An arginine, long and positively charged, sits between an asparagine and a glycine in a loop of the target, the IS66 family insertion sequence element accessory protein TnpB. The binder is an antibody Fv. Every structure and binding effect here is computed, not measured.

Target sequence: MLRPSNEVQVFLYVQPVDMRKSIDGLSALVEQEMALSPSMAALFVFCNRGRDKIKLLCWERNGFIVWYKRLEKQRFRWPSSHETLSLTGQELNWLLDGFDLFNNQPHSRVYFESVT

Starting binder: VH: QVQLVQSGAEVKKPGSSVKVSCKASGGSFSKSNIHWVRQAPGQGLEWMGIIVPIKGETYYNQRFKGRVTITADESTSTAYMELSSLRSEDTAVYYCARGSGPYSSDDEFEVWGQGTLVTVSS VL: DIVMTQTPLSLSVTPGQPASISCRSSQSLQDSYGDDYLHWYLQKPGQSPQLLIYEVSHRESGVPDRFSGSGSGTDFTLKISRVEAEDVGVYYCMQDLKRPFTFGQGTKLEIK

This is the structural model for those sequences.
Amino acid sequence: MLRPSNEVQVFLYVQPVDMRKSIDGLSALVEQEMALSPSMAALFVFCNRGRDKIKLLCWERNGFIVWYKRLEKQRFRWPSSHETLSLTGQELNWLLDGFDLFNNQPHSRVYFESVT
Amino acid sequence: QVQLVQSGAEVKKPGSSVKVSCKASGGSFSKSNIHWVRQAPGQGLEWMGIIVPIKGETYYNQRFKGRVTITADESTSTAYMELSSLRSEDTAVYYCARGSGPYSSDDEFEVWGQGTLVTVSS
Amino acid sequence: DIVMTQTPLSLSVTPGQPASISCRSSQSLQDSYGDDYLHWYLQKPGQSPQLLIYEVSHRESGVPDRFSGSGSGTDFTLKISRVEAEDVGVYYCMQDLKRPFTFGQGTKLEIK
């Protein structure tokens, strides 16, 4: 059972991503579209158009890990923003459990211009 | 309201070439893969090829054996399909269709052009 | 090339009754992650094709929930729970796992 810690920095790519992409494809997306280093100490999170499939990309010590989850009946409640979102590890765990982050927060979400 | 608007119908002689245009309007061209699909009268659909504009990559159905050339002009948001050495069996409606996005090979065709009838007759 | 075979090729249905269309591929449409790349299109009379269902079971925006897709590997099914007059046209399955991308022959749906 693998879940991200609350201490990890998380960046969520909001636009749909083809789940056929793996390490090199997702790394290029982080570098080219998110303007971030794919080897920085962060989790990068991607979802398909159907919102039933998610991939997480992270650098771990000496290599990349891709974590893949497919929901069998439900869909992730994915943000509809057109900007990269920064999340806490706890907020990511809520997203992974199917919560709607935007509607479940007692405070307004912080919108970012850019992370770089 | 992204739309794909194709050039008008054409009548061609055997052995000539045809070039069909497909203009994206109301949206961004650079984030979409453009496919070409044809349909002979009373027949099913046949995939011809794809262009990935952001990467400048093209892939063709080998059935056409190099007779198809697909190009794109990002400044005008227009893709082109050229079919050379036309034969009577190339008489068909030619469609352009938009795929999912620039980093995707996932190519379900979410938006289709209106179609262009190309008639090849002597 | 992956050959896509639809059955039936023609279907005549009383309004309000269910319809079922089968699509069989000559090779598995499943990728290494276990996801299937099979899509369904409807071409209404005189129109361009339109996407109905993508990746086996996901309805495109605006598609009524009476349309459902299922299947895996080489066998896939499109179901219409209650056929309406607007559902008339030709239904195609299509695979985009391997190039060249290929369509089934089409299934013509008519109203009795």

The prefixes H: and L: mark the binder's heavy and light chains, and unprefixed numbered residues are the target's. Numbering is sequential along each chain. Each mutant is compared with the parent sequence, the best design so far.

## Mutant 1

Problem: The starting binder has no reliable pose, so its contacts are unknown. Classify the joint effect of L:Tyr33 to Trp, L:Glu55 to Tyr and L:His58 to Val on predicted affinity: enhancing, neutral or detrimental?

Solution: Detrimental. The pose stays uncertain, and no single substitution can be blamed.

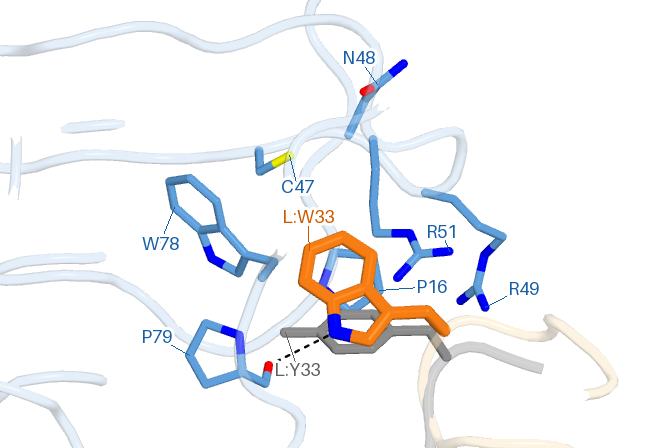
L:Tyr33 (gray, superimposed on the new pose) to Trp (orange), with target residues including Asn48, Arg49 and Trp78 in blue. Each close-up shows one of several predicted models, with close polar atoms joined by dashes; the description keeps to bonds found in a majority of the models.

## Mutant 2

Problem: Consider L:Glu60 to Tyr in CDR-L2, its contacts also unknown. Is it worth making?

Solution: Probably not; binding is predicted to fall. There is no dependable pose to explain why.

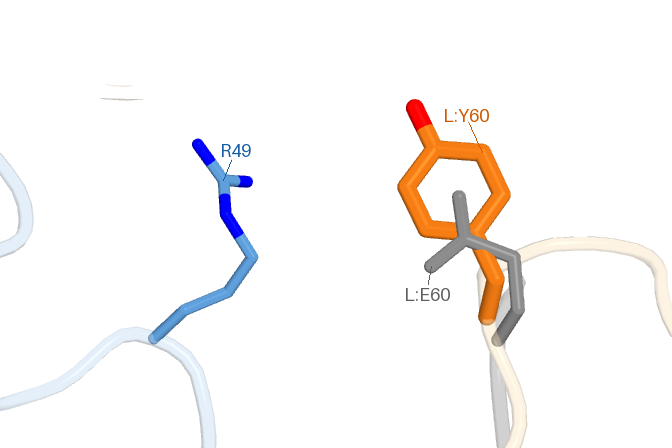
L:Glu60 to Tyr, with Arg49.

## Mutant 3

Problem: H:Ser104 to Arg, L:Asp35 to Gln and L:Tyr37 to Glu replace residues with no established partners. True or false: predicted binding falls below that of the parent sequence.

Solution: True. The binder still cannot be placed reliably, leaving the cause open.

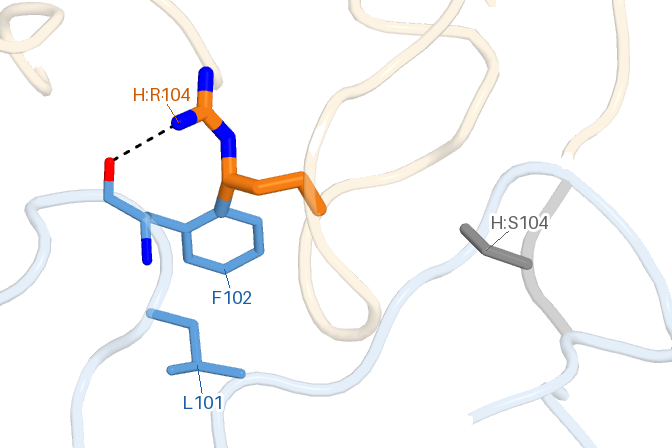
H:Ser104 to Arg, superimposed on the new pose, with Leu101 and Phe102.

## Mutant 4

Problem: Do H:Ser28 to Asn, H:Tyr103 to Leu and H:Ser105 to Asp, all at positions without known contacts, together impair binding?

Solution: No, predicted binding improves, and this becomes the parent sequence. A pose emerges in which H:Leu103, in CDR-H3, rests against helix residues Leu29 and Glu33 and makes a backbone hydrogen bond with Lys21. H:Asp105 grazes Asp18 and Lys21, while H:Asn28 in CDR-H1 has no lasting contact. Leucine may suit the helix surface, but its contribution is not isolated.

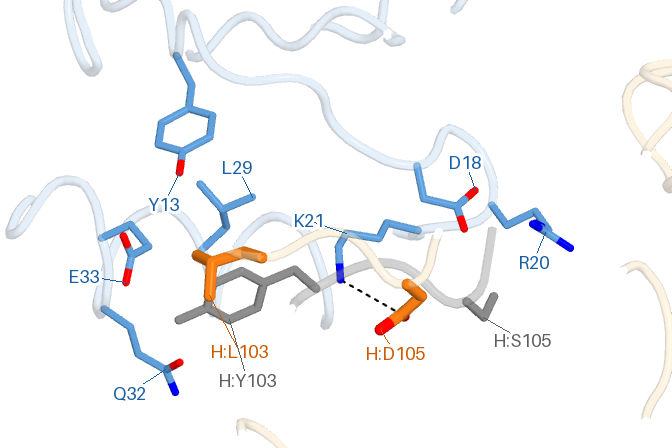
H:Tyr103 to Leu and H:Ser105 to Asp, with Asp18, Lys21, Leu29 and Glu33.

## Mutant 5

Problem: L:Phe101 in CDR-L3 has no consistent contact with the target. Is the L:Phe101 to His mutant predicted to bind more strongly?

Solution: Yes, it appears to, and the substitution is carried forward. Histidine finds no steady partner either, so the contacts do not explain the gain.

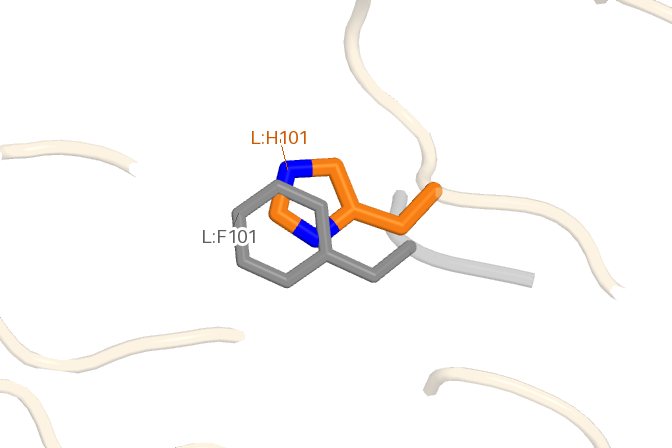
L:Phe101 to His, with no target residue near enough to draw.

## Mutant 6

Problem: H:Asp106 in CDR-H3 brushes Asp18 and Arg20. Is H:Asp106 to Gly enhancing, neutral or detrimental for predicted affinity?

Solution: Neutral, so the parent sequence stays. Glycine brushes the same residues, suggesting that the side chain adds little. Elsewhere, L:Asp35 loses its salt bridge with Lys53.

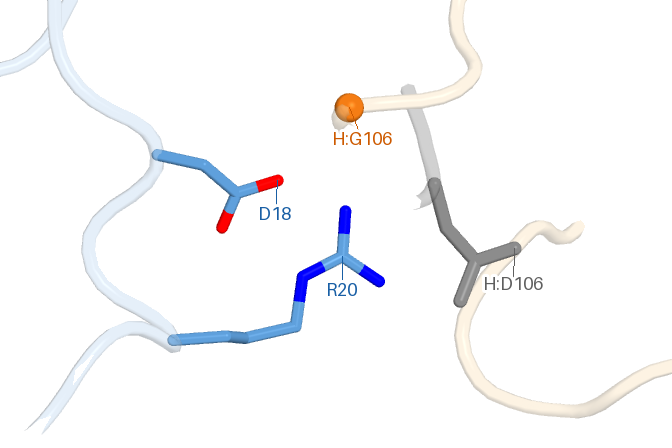
H:Asp106 to Gly, superimposed on the new pose, with Asp18 and Arg20.

## Mutant 7

Problem: H:Ser100 in CDR-H3 lies against Arg49. Is H:Ser100 to His worthwhile?

Solution: Not for binding; little change is expected, and serine stays. Histidine keeps the contact and adds a hydrogen bond to Arg49, which may only repay the cost of displacing water.

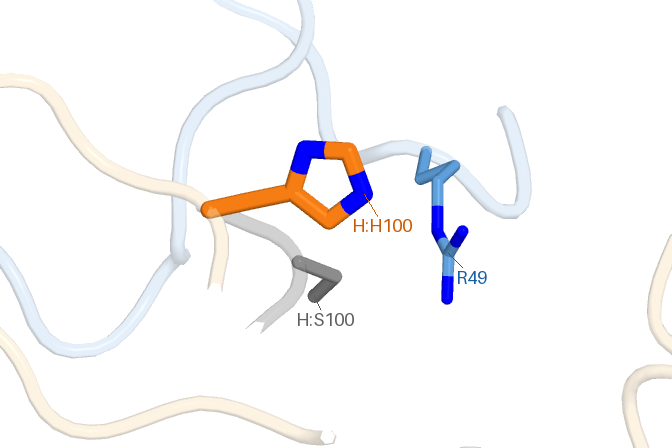
H:Ser100 to His, with Arg49.

## Mutant 8

Problem: L:Tyr33 in CDR-L1 leans on strand residues Lys55 and Tyr68. True or false: with L:Tyr33 to Arg, the binder no longer matches the parent sequence in modelled binding.

Solution: True, by a large margin. The pose becomes unreliable, plausibly because Lys55 repels the new positive charge.

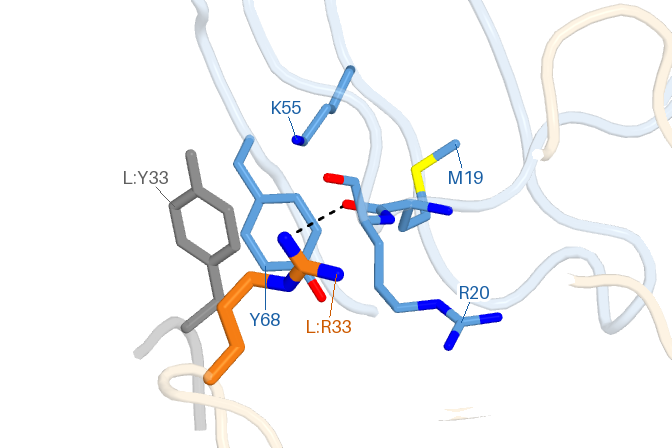
L:Tyr33 to Arg, with Met19, Arg20, Lys55 and Tyr68.

## Mutant 9

Problem: H:Gly101 in CDR-H3 makes no persistent target contact. Does H:Gly101 to Val impair binding?

Solution: No, predicted binding improves greatly, giving a new parent sequence. Valine nestles against Pro16, Val17 and Arg49, its branched, nonpolar side chain probably filling space that glycine leaves empty. Meanwhile L:Glu55 gains a hydrogen bond to Asn48, H:Leu103 leaves Leu29, and the bridge between L:Asp35 and Lys53 breaks.

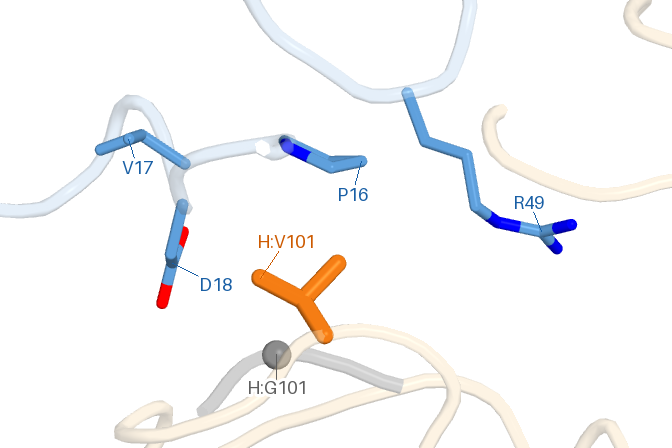
H:Gly101 to Val, with Pro16, Val17, Asp18 and Arg49.

## Mutant 10

Problem: L:Tyr37 in CDR-L1 touches Arg20, framework residue L:Tyr54 lies against Arg49 and Gly50, and L:Glu60 forms a salt bridge with Arg49. Is a mutant combining L:Tyr37 to Ile, L:Tyr54 to Phe and L:Glu60 to Asp predicted to bind more strongly?

Solution: No, it appears weaker. All three positions keep their partners, but other contacts shift. Hydrogen bonds from H:Ser100 to Arg49 and L:His58 to Arg75 disappear, and L:Tyr33 leaves Tyr68. New bonds from H:Ser104 to Asp18 and H:Glu110 to Arg49 seemingly fail to compensate. Which substitution is responsible is unclear.

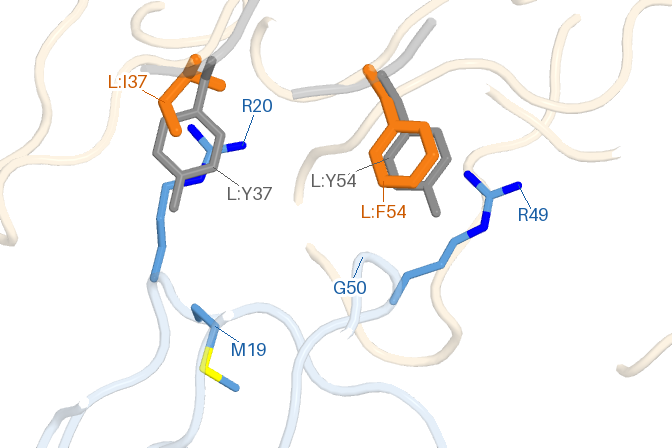
L:Tyr54 to Phe and L:Tyr37 to Ile, with Met19, Arg20, Arg49 and Gly50.

## Mutant 11

Problem: L:Glu60 pairs with Arg49. Classify the predicted effect of L:Glu60 to Trp: enhancing, neutral or detrimental?

Solution: Detrimental. Tryptophan rests on Arg49 but cannot balance its charge, a likely reason for the decline. H:Glu108 also loses its bridge to Arg49 and H:Val101 leaves Pro16, although H:Ser104 gains a hydrogen bond to Asp18.

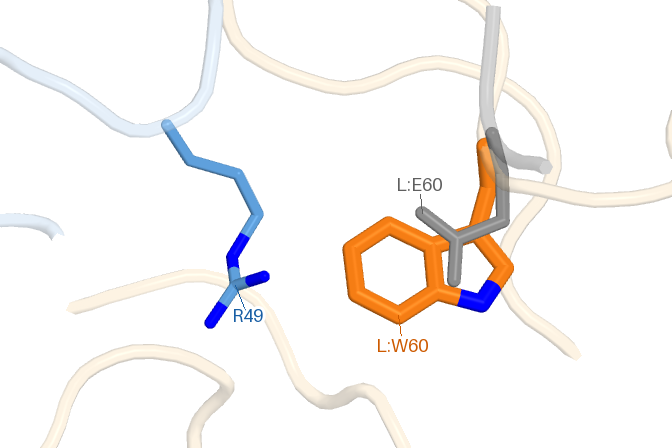
L:Glu60 to Trp, with Arg49.

## Mutant 12

Problem: L:Tyr54 sits against Arg49 and Gly50. Is L:Tyr54 to Glu worth making?

Solution: Not for binding; it is predicted to stay about level, and tyrosine remains. Glutamate still touches Arg49 and forms a salt bridge with it, as does H:Glu110. Losing the Gly50 contact and the hydrogen bond from H:Ser100 to Arg49 may cancel those gains.

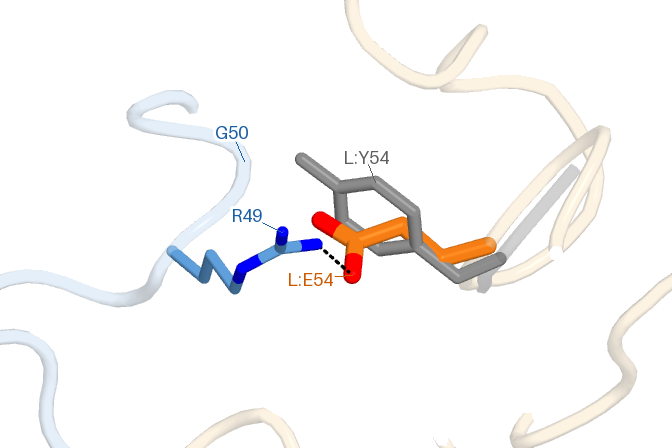
L:Tyr54 to Glu, with Arg49 and Gly50.

## Mutant 13

Problem: L:Tyr33 contacts Lys55 and Tyr68. True or false: with L:Tyr33 to Asp, the binder is expected to bind less well than the parent sequence.

Solution: False; predicted binding is comparable, and the parent sequence stands. Aspartate still touches Tyr68, and its salt bridge with Lys55 perhaps makes up for the missing ring. This fits charge repulsion as the reason arginine fares badly here.

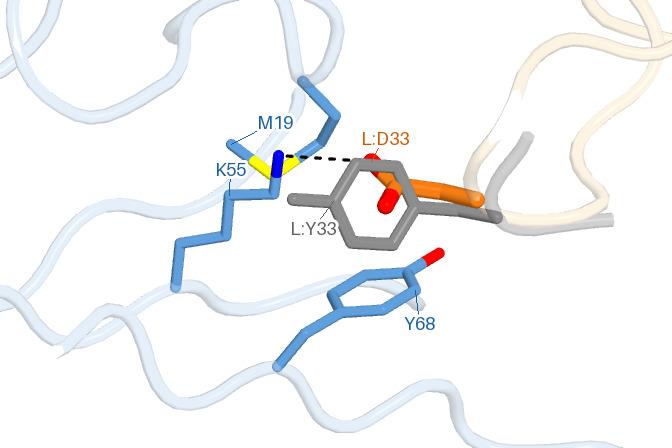
L:Tyr33 to Asp, with Met19, Lys55 and Tyr68.

## Mutant 14

Problem: In the current parent sequence, L:Glu60 bridges to Arg49. Does L:Glu60 to Tyr impair binding in this setting?

Solution: Yes, modelled binding is impaired. Tyrosine only skims Arg49, and H:Glu110 replaces H:Glu108 as a salt bridge partner of that arginine. As with tryptophan, a neutral ring seems a poor exchange for the acid.

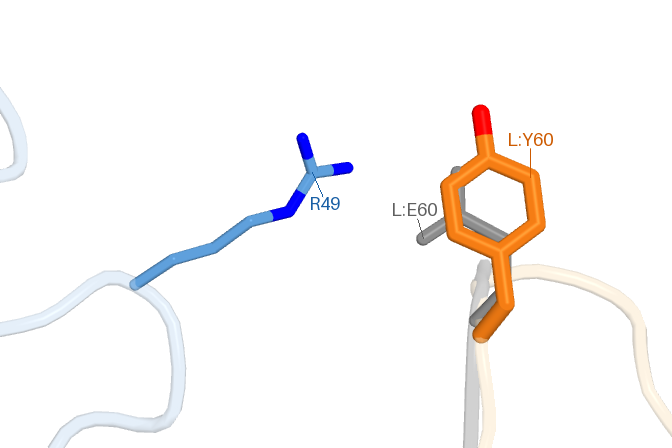
L:Glu60 to Tyr, with Arg49.

## What the target favors

The best design is mutant 9, predicted to bind far better than the start, with moderate confidence in its interface. It carries H:Ser28 to Asn, H:Gly101 to Val, H:Tyr103 to Leu, H:Ser105 to Asp and L:Phe101 to His.

Final binder: VH: QVQLVQSGAEVKKPGSSVKVSCKASGGNFSKSNIHWVRQAPGQGLEWMGIIVPIKGETYYNQRFKGRVTITADESTSTAYMELSSLRSEDTAVYYCARGSVPLSDDDEFEVWGQGTLVTVSS VL: DIVMTQTPLSLSVTPGQPASISCRSSQSLQDSYGDDYLHWYLQKPGQSPQLLIYEVSHRESGVPDRFSGSGSGTDFTLKISRVEAEDVGVYYCMQDLKRPHTFGQGTKLEIK

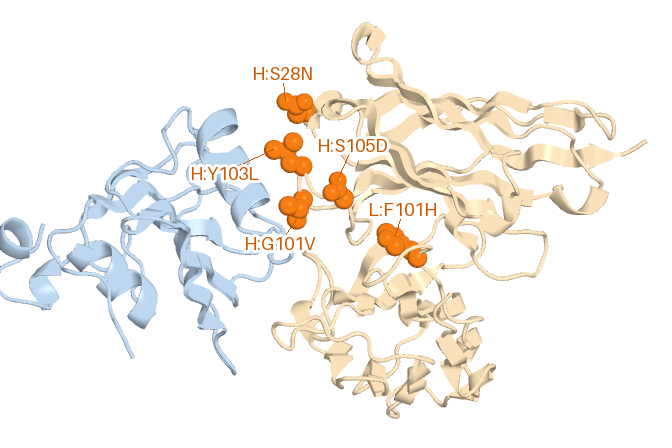
The final complex, with the target pale blue, the binder pale orange and the substituted side chains as orange spheres.

The predictions favor surrounding Arg49 with both packing and negative charge: a compact nonpolar side chain at H:Val101, acids at L:Glu60 and H:Glu108, a hydrogen bonding partner at H:Ser100, and tyrosine or glutamate at L:54. Around this center, L:Asp35, L:Glu55 and L:Asp96 pair with Arg70, Lys53 and Arg20 respectively, while H:Lys31 and H:Leu103 meet Glu33. Tyrosine or aspartate suits L:33, and histidine is preferred at L:101 for reasons unknown.

They disfavor arginine at L:33, beside Lys55, and aromatic rings in place of L:Glu60. Extra polar bonds to Arg49 bring no clear predicted benefit, whereas filling the space between it, Pro16 and Val17 accompanies the largest gain.